Designing a helical minibinder against a Bacillales SCP2 domain

The surface that the binder covers on this SCP2 domain-containing protein from Bacillales is mostly helical, with nonpolar side chains lying among lysines and arginines. The binder, a 72-residue miniprotein, lays two helices across it. All structures and outcomes described here are computed, and none has been tested by experiment.

Target sequence: MIGMGRLLFELGERLQGKAHLQFITAGWERSIRIVVDDSPSQWQLTIAKGVASWDVWTEEQPADLIIRGAEKQMQMLFGGDELVYVLAKEKVHIAGPLRDQLKLDAILRLTCR

Starting binder sequence: QELEDLEDLEEIIELFSETVFEFIAMALEIAAKGGEASKKELERLSAYWYKKLQFLRELLVKKMKKAKKKKK

Predicted starting complex, target first:
């Protein structure tokens, strides 16, 4: 199993590699709380100024979106394979404003290899 | 209830407009680079854009049908 930190690092690298995605990330600064059902760890992914950063979540960090699901689904959701992403998306719960969910969906799909 | 339905419809229309503008901007940026990698990215972008527009259309249709049922 690849750790969540490595998974999110690689996502950030793919995001930086696609300059055209600046048009969907411009002015969109959001934090995403990632809750892994079968792990005690929670993560915070922050997308700001077209850059993805992450850390272990703490109660002091607010979140605009919350993603909850099994570790397997998180590997599929963030792993950069579009077919696998679509399957995982049906099995996770995503909470937050519709506009923000659609923006995150665009980022995750369009950063697929 | 009717105000929320109108706000929802306005939001969906705004999402259509945003989707169109974002697609055009991204497509032009990809096309300016050229090459085989740009072709693959344009195909991915086009497929995504098509799916997103279908989703928004279905959402709009649902909201319009809900509004018609309430008027009866």
């Amino acid at each position: 199993m690849i750790g969540m930190g490595r998974l999110l690092f690689e996502l950030g690298e793919r995001l930086q590699g696609k300059a055209h995605l600046q048009f969907i990330t411009a002015g969109w600064e959001r934090s995403i709380r990632i809750v892994v059902d079968d792990s005690p760890s929670q993560w915070q992914l922050t997308i700001a100024k077209g850059v993805a950063s992450w850390d272990v979540w703490t109660e002091e960090q607010p979140a605009d979106l919350i993603i909850r699901g099994a570790e397997k689904q998180m590997q599929m959701l963030f792993g950069g394979d579009e077919l696998v992403y679509v399957l995982a998306k049906e099995k996770v719960h995503i909470a937050g404003p519709l506009r923000d969910q659609l923006k995150l969906d665009a980022i995750l799909r369009l950063t697929c290899r | 209830q009717e105000l929320e339905d109108l706000e929802d419809l306005e939001e969906i229309i705004e999402l259509f407009s945003e989707t169109v503008f974002e697609f055009i901007a991204m497509a032009l940026e990809i096309a300016a680079k050229g090459g085989e990698a740009s072709k693959k990215e344009l195909e991915r972008l086009s497929a995504y854009w098509y799916k997103k527009l279908q989703f928004l259309r279905e959402l709009l249709v649902k909201k319009m049908k809900k509004a018609k049922k309430k008027k009866k």

Each step makes replacements in the current lead, the best binder so far, which is initially the starting design.

The first step changes leucine 56 to proline and leucine 59 to glutamine. Against the current lead, the variant loses heavily on predicted affinity. These second-helix leucines only graze target Leu102 and Leu98, yet the variant has no reliable pose. Proline may disrupt the helix, though its effect cannot be separated from glutamine's.

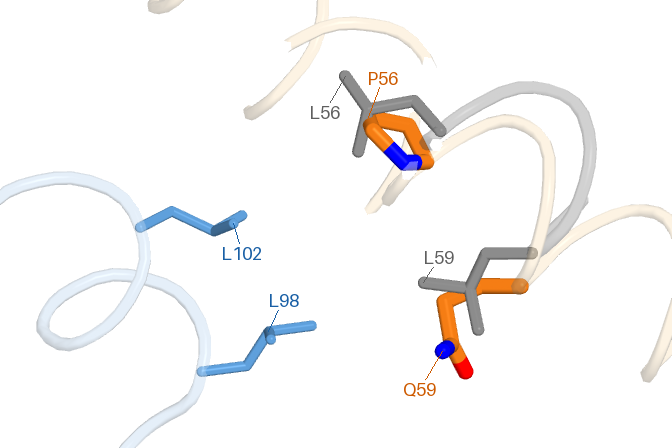
Leucine 56 to proline and leucine 59 to glutamine, overlaid on the earlier pose near target Leu98 and Leu102, with old side chains gray, new ones orange and target residues blue. Here and below, any dashes link polar atoms that lie close in one sampled model; a bond that most other predictions lack is treated as absent in the text.

Next, glutamate 29 goes to arginine and glutamate 41 to leucine. Predicted affinity falls sharply. Binder Glu29 rests on target His20 and Phe23, while Glu41 touches target His20 and forms a salt bridge with Lys18. The variant cannot be placed confidently, perhaps because it gives up two acids beside a basic patch.

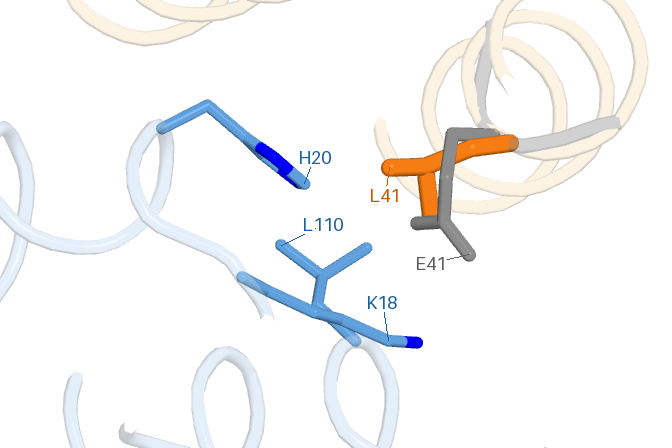
Glutamate 41 to leucine, overlaid on the earlier pose near target Lys18, His20 and Leu110.

Changing methionine 26 to glutamine and arginine 44 to tryptophan seems, in the model, to strongly disfavor complex formation. Binder Met26 nestles among target His20, Leu21, Phe23, Ile24 and Leu110, whereas glutamine makes no lasting contact. The tryptophan trades arginine's contacts around target Glu82 and Cys112 for His20 and Phe23. The binder shifts, and its Glu22 loses a salt bridge to target Lys103.

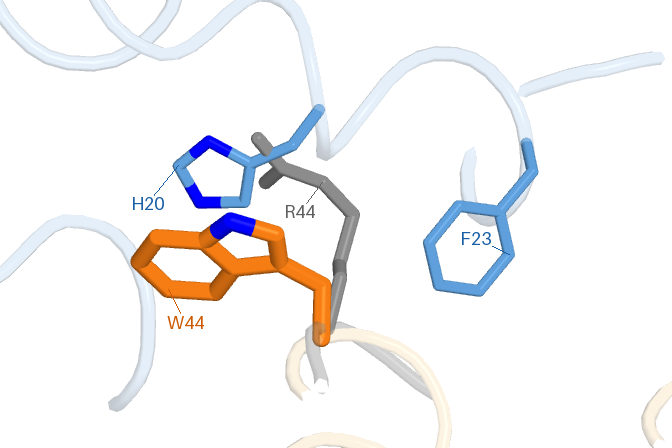
Arginine 44 to tryptophan near target His20 and Phe23, with the old binder overlaid on the new pose.

With leucine 15 to tyrosine and methionine 26 to aspartate, the variant trails the current lead badly in predicted affinity. Binder Leu15 normally lies against target Arg99 and Leu102. No dependable pose emerges, plausibly because aspartate brings a charge into methionine's largely nonpolar site, although the bulkier tyrosine may contribute.

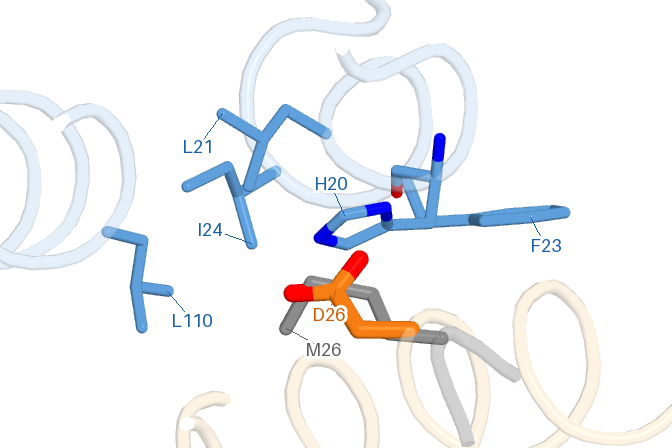
Methionine 26 to aspartate, overlaid on the earlier pose among target His20, Leu21, Phe23, Ile24 and Leu110.

The next step takes glutamate 29 to valine and glutamate 41 to arginine. Computed affinity drops steeply. Valine keeps the contacts with target His20 and Phe23. Arginine hydrogen-bonds to the backbone of target Gly17, but sets a positive charge beside Lys18, probably turning an attraction into a repulsion.

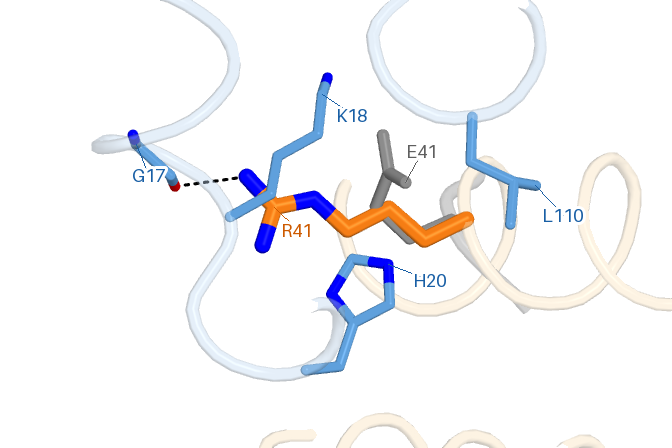
Glutamate 41 to arginine near target Gly17, Lys18, His20 and Leu110.

Replacements of glutamate 22 to serine and leucine 56 to isoleucine are predicted to hinder complex formation greatly. Isoleucine brushes target Leu102 just as leucine does. Serine, however, loses the salt bridge to target Lys103 and scarcely reaches Ile24, a loss that new contacts along the second helix apparently cannot repay.

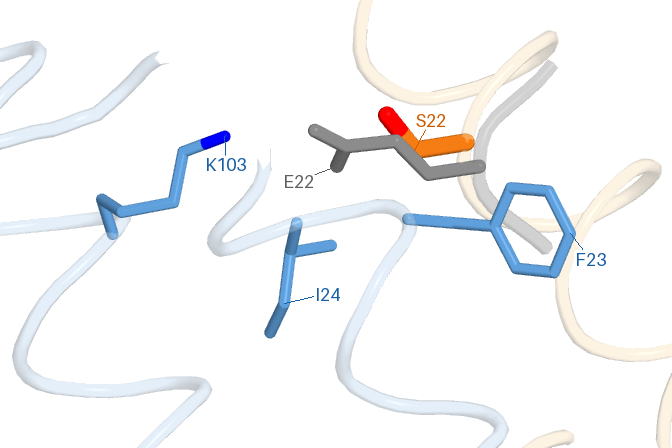
Glutamate 22 to serine near target Phe23, Ile24 and Lys103.

Glutamate 18 to leucine, with lysine 40 to proline, loses by a wide margin on predicted affinity. Binder Glu18 pairs with target Arg99, and binder Lys40 only skims target Arg113. The variant's placement is uncertain; removing an ion pair and putting proline in a helix could each be responsible.

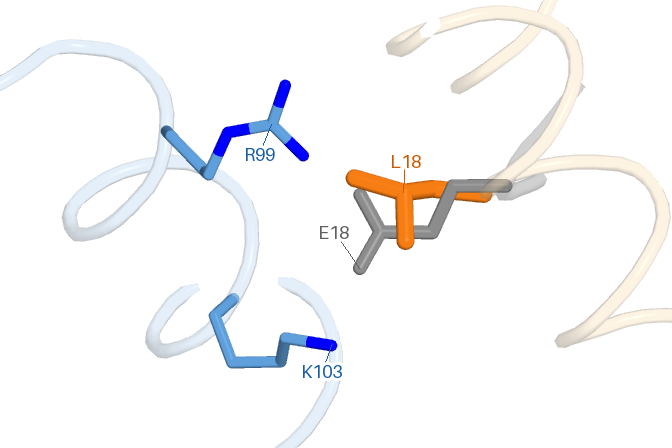
Glutamate 18 to leucine, overlaid on the earlier pose near target Arg99 and Lys103.

After glutamate 22 to tryptophan and tyrosine 48 to lysine, modelled affinity decreases greatly. Binder Tyr48 covers target Ala106, Arg109 and Leu110. No convincing pose is found, perhaps because lysine offers Arg109 a like charge instead of a ring, while tryptophan cannot pair with target Lys103.

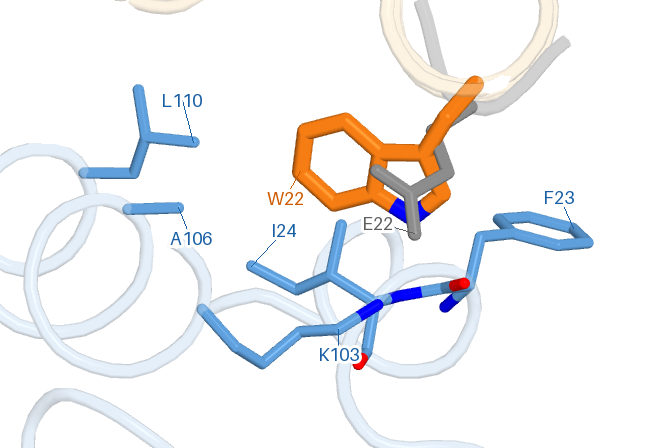
Glutamate 22 to tryptophan, overlaid on the earlier pose near target Phe23, Ile24, Lys103, Ala106 and Leu110.

Leucine 15 to tryptophan, with tyrosine 48 to valine, appears in the calculation to work strongly against complex formation. The pose is again unresolved. Tryptophan may crowd target Arg99 and Leu102, and valine is probably too short to cover tyrosine's patch.

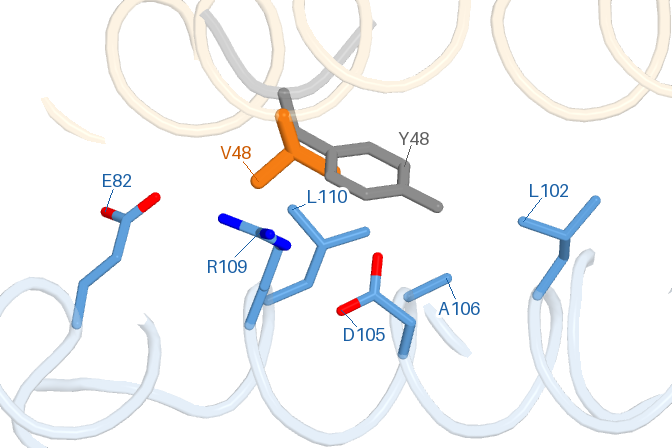
Tyrosine 48 to valine, overlaid on the earlier pose near target Glu82, Leu102, Asp105, Ala106, Arg109 and Leu110.

A variant with glutamate 41 to glutamine and leucine 45 to methionine falls far behind the current lead in predicted affinity. It has no trustworthy pose, although both replacements are conservative. Glutamine lacks the charge to pair with target Lys18, and flexible methionine may fit target Leu110 less snugly than leucine.

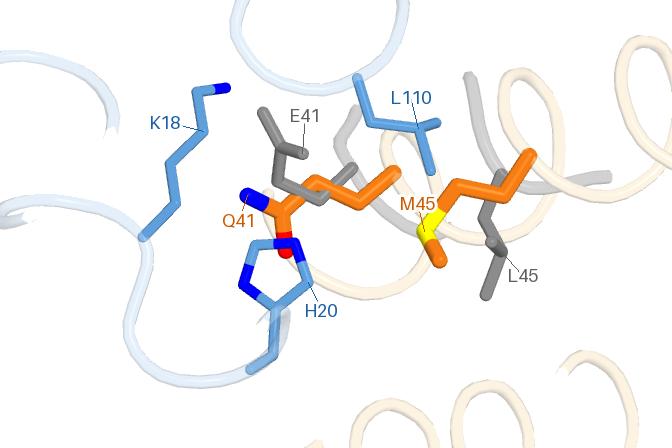
Glutamate 41 to glutamine and leucine 45 to methionine near target Lys18, His20 and Leu110.

The following step changes glutamate 41 to aspartate and arginine 44 to glutamine. Predicted affinity increases. Aspartate preserves the salt bridge to target Lys18 and the contact with His20. Arginine sat close to that same lysine; glutamine hydrogen-bonds to it instead, while still engaging target Leu110 and the Cys112 backbone. Relief of repulsion may outweigh the lost salt bridge to target Glu82, though neither replacement is tested alone. Both are carried forward in the current lead.

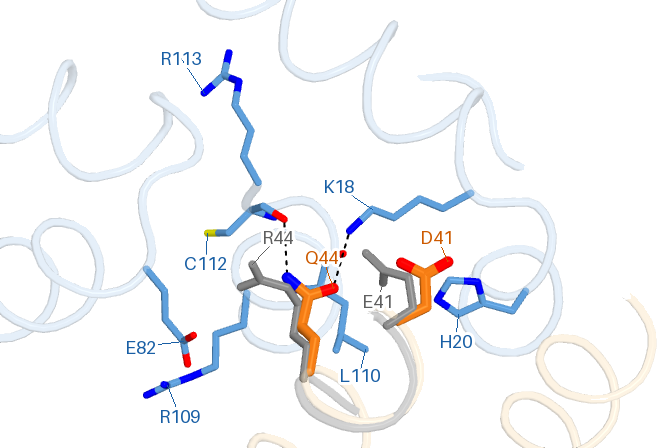
Glutamate 41 to aspartate and arginine 44 to glutamine near target Lys18, His20, Glu82, Arg109, Leu110, Cys112 and Arg113.

Relative to this lead, glutamate 11 to alanine and lysine 51 to glutamine are predicted to disfavor complex formation strongly. Glutamine exchanges a like-charge encounter with target Arg109 for a hydrogen bond, which looks helpful. Alanine, however, gives up a salt bridge to target Arg99, the likelier source of the loss.

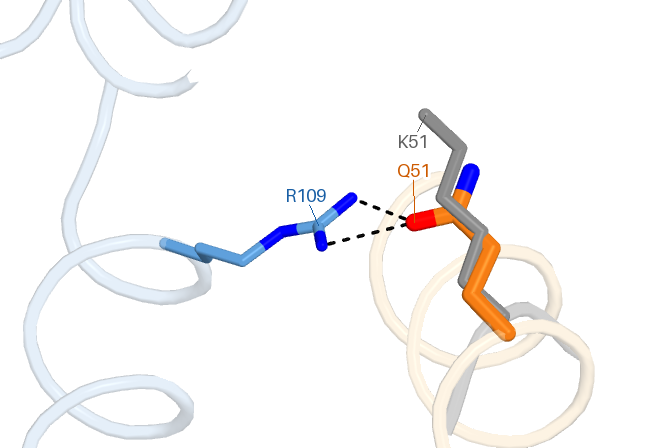
Lysine 51 to glutamine beside target Arg109.

Glutamate 18 to arginine, with glutamate 22 to serine, loses heavily on computed affinity. The model cannot settle on a pose. The acids that pair with target Arg99 and Lys103 are both gone, and the new arginine probably repels these residues.

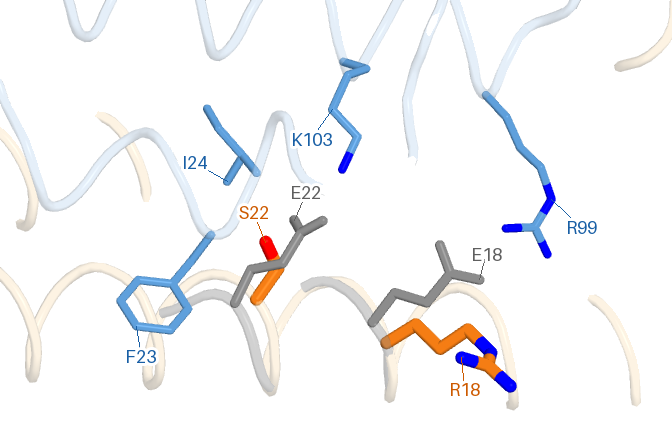
Glutamate 18 to arginine and glutamate 22 to serine, overlaid on the earlier pose near target Phe23, Ile24, Arg99 and Lys103.

With tyrosine 48 to tryptophan and lysine 51 to aspartate, predicted affinity rises. Tryptophan meets the same target Ala106, Arg109 and Leu110 with a broader ring. Aspartate forms a salt bridge with Arg109 where lysine presented a like charge. Either or both may explain the gain, and both join the current lead.

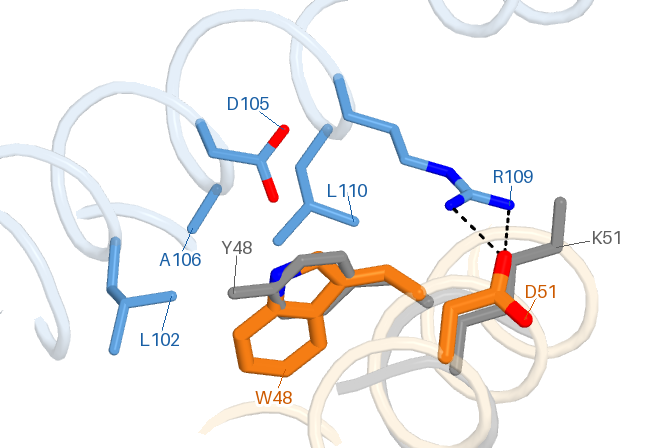
Tyrosine 48 to tryptophan and lysine 51 to aspartate near target Leu102, Asp105, Ala106, Arg109 and Leu110.

Changing aspartate 41 to phenylalanine and leucine 56 to alanine seems, by prediction, to impair complex formation severely. Phenylalanine lies on target His20, Leu21 and Leu110 but cannot pair with Lys18, and alanine loses touch with target Leu102. The binder shifts, breaking the salt bridge from its Glu14 to target Arg99. New nonpolar contact apparently does not compensate.

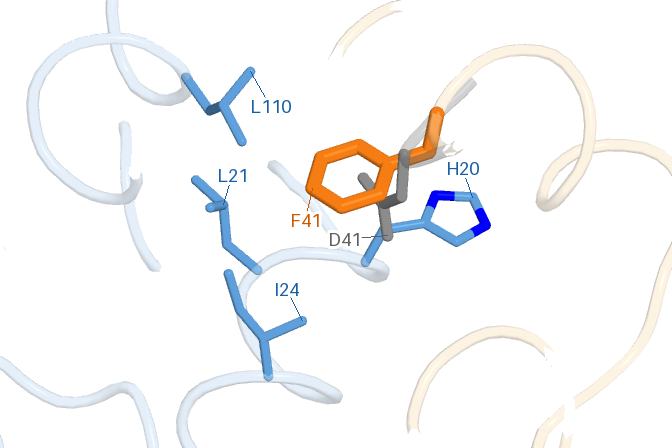
Aspartate 41 to phenylalanine near target His20, Leu21, Ile24 and Leu110, with the old binder overlaid on the new pose.

Methionine 26 to glutamine, with aspartate 41 to glutamine, falls well short of the current lead in predicted affinity. Binder Gln26 retains target His20 and Ile24 but misses Leu21, Phe23 and Leu110. Binder Gln41 forfeits the salt bridge to target Lys18, so poorer packing and lost charge pairing may both count.

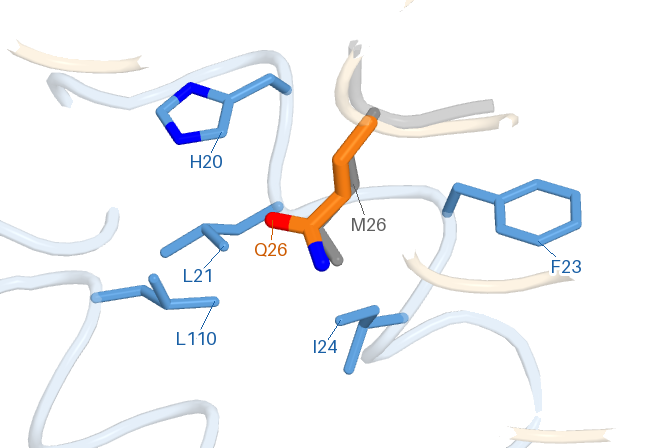
Methionine 26 to glutamine among target His20, Leu21, Phe23, Ile24 and Leu110.

When glutamine 1 goes to asparagine and glutamate 7 to threonine, predicted affinity is roughly maintained. Neither position holds a steady contact with the target before or after, and the current lead stands.

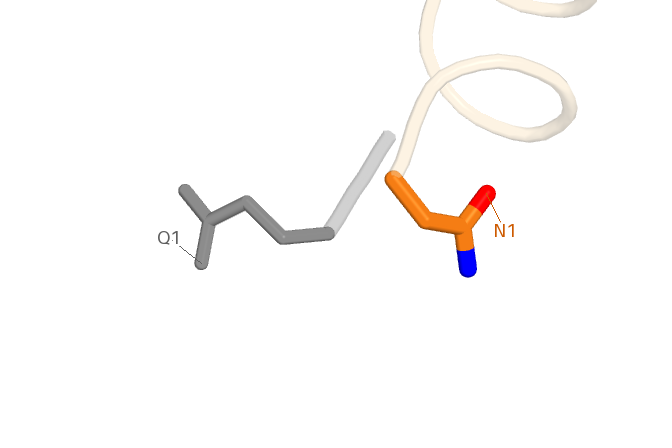
Glutamine 1 to asparagine, with no target residue close enough to draw.

Glutamate 2 to proline, with glutamate 10 to alanine, leaves modelled complex formation essentially unaffected. Neither position engages the target, and proline is usually tolerated at the start of a helix. These replacements are not retained.

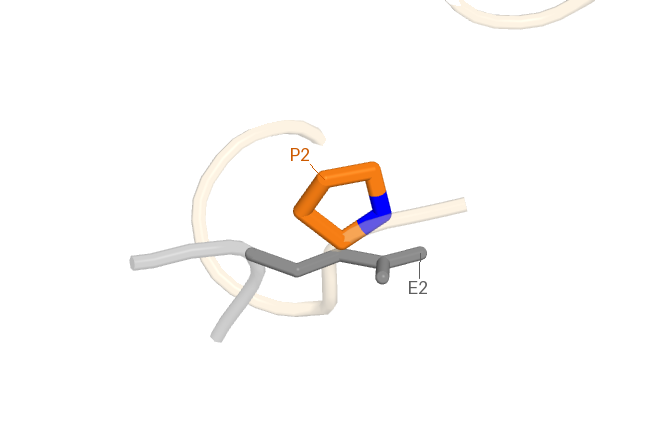
Glutamate 2 to proline, with no target residue close enough to draw.

Methionine 26 to threonine, with tryptophan 48 to aspartate, loses decisively on predicted affinity. No reliable pose remains, probably because short polar side chains replace the two large ones that flank target Leu110.

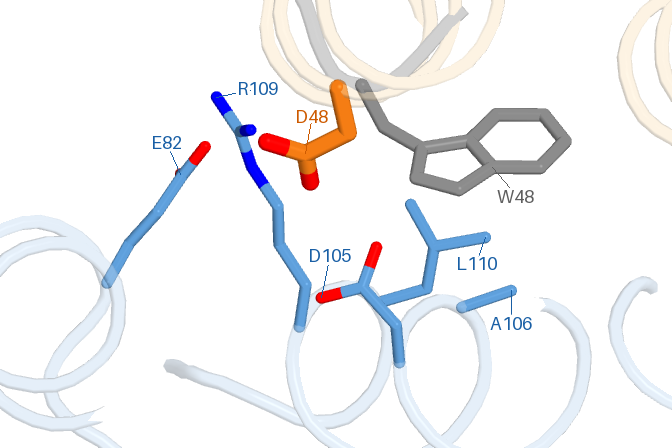
Tryptophan 48 to aspartate, overlaid on the earlier pose near target Glu82, Asp105, Ala106, Arg109 and Leu110.

The best design overall carries Asp41, Gln44, Trp48 and Asp51. Its interface is modelled with confidence, and its predicted binding is far better than that of the starting design.

Final binder sequence: QELEDLEDLEEIIELFSETVFEFIAMALEIAAKGGEASKKDLEQLSAWWYDKLQFLRELLVKKMKKAKKKKK

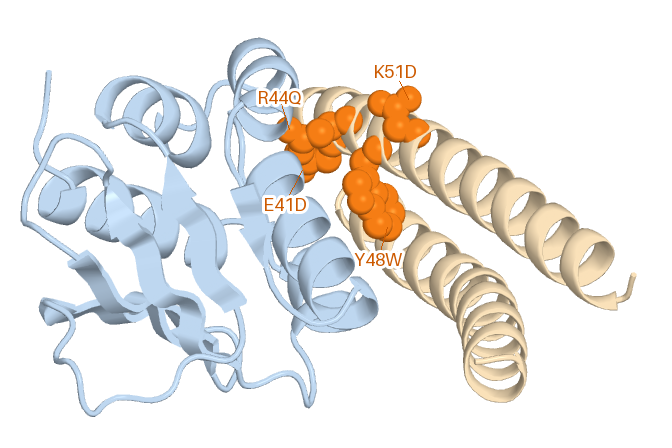
The final complex, with the target pale blue, the binder pale orange and side chains that differ from the start as orange spheres.

The predictions favor a nonpolar center bordered by acids, although paired replacements leave each position's share uncertain. At the center, they favor binder Met26 against target Leu21, Phe23, Ile24 and Leu110, a large aromatic at binder position 48 over target Ala106, Arg109 and Leu110, and leucines at binder positions 15 and 45. Around it, they favor binder Glu14 and Glu18, and probably Glu11, toward target Arg99, then Glu22 toward target Lys103, Asp41 toward target Lys18 and Asp51 toward target Arg109. Binder position 44 appears to suit a neutral hydrogen-bonding side chain such as glutamine. The changes to avoid are removing those acids, placing positive charges opposite the target's basic residues, putting small or polar side chains in the center, and introducing proline into the body of the second helix.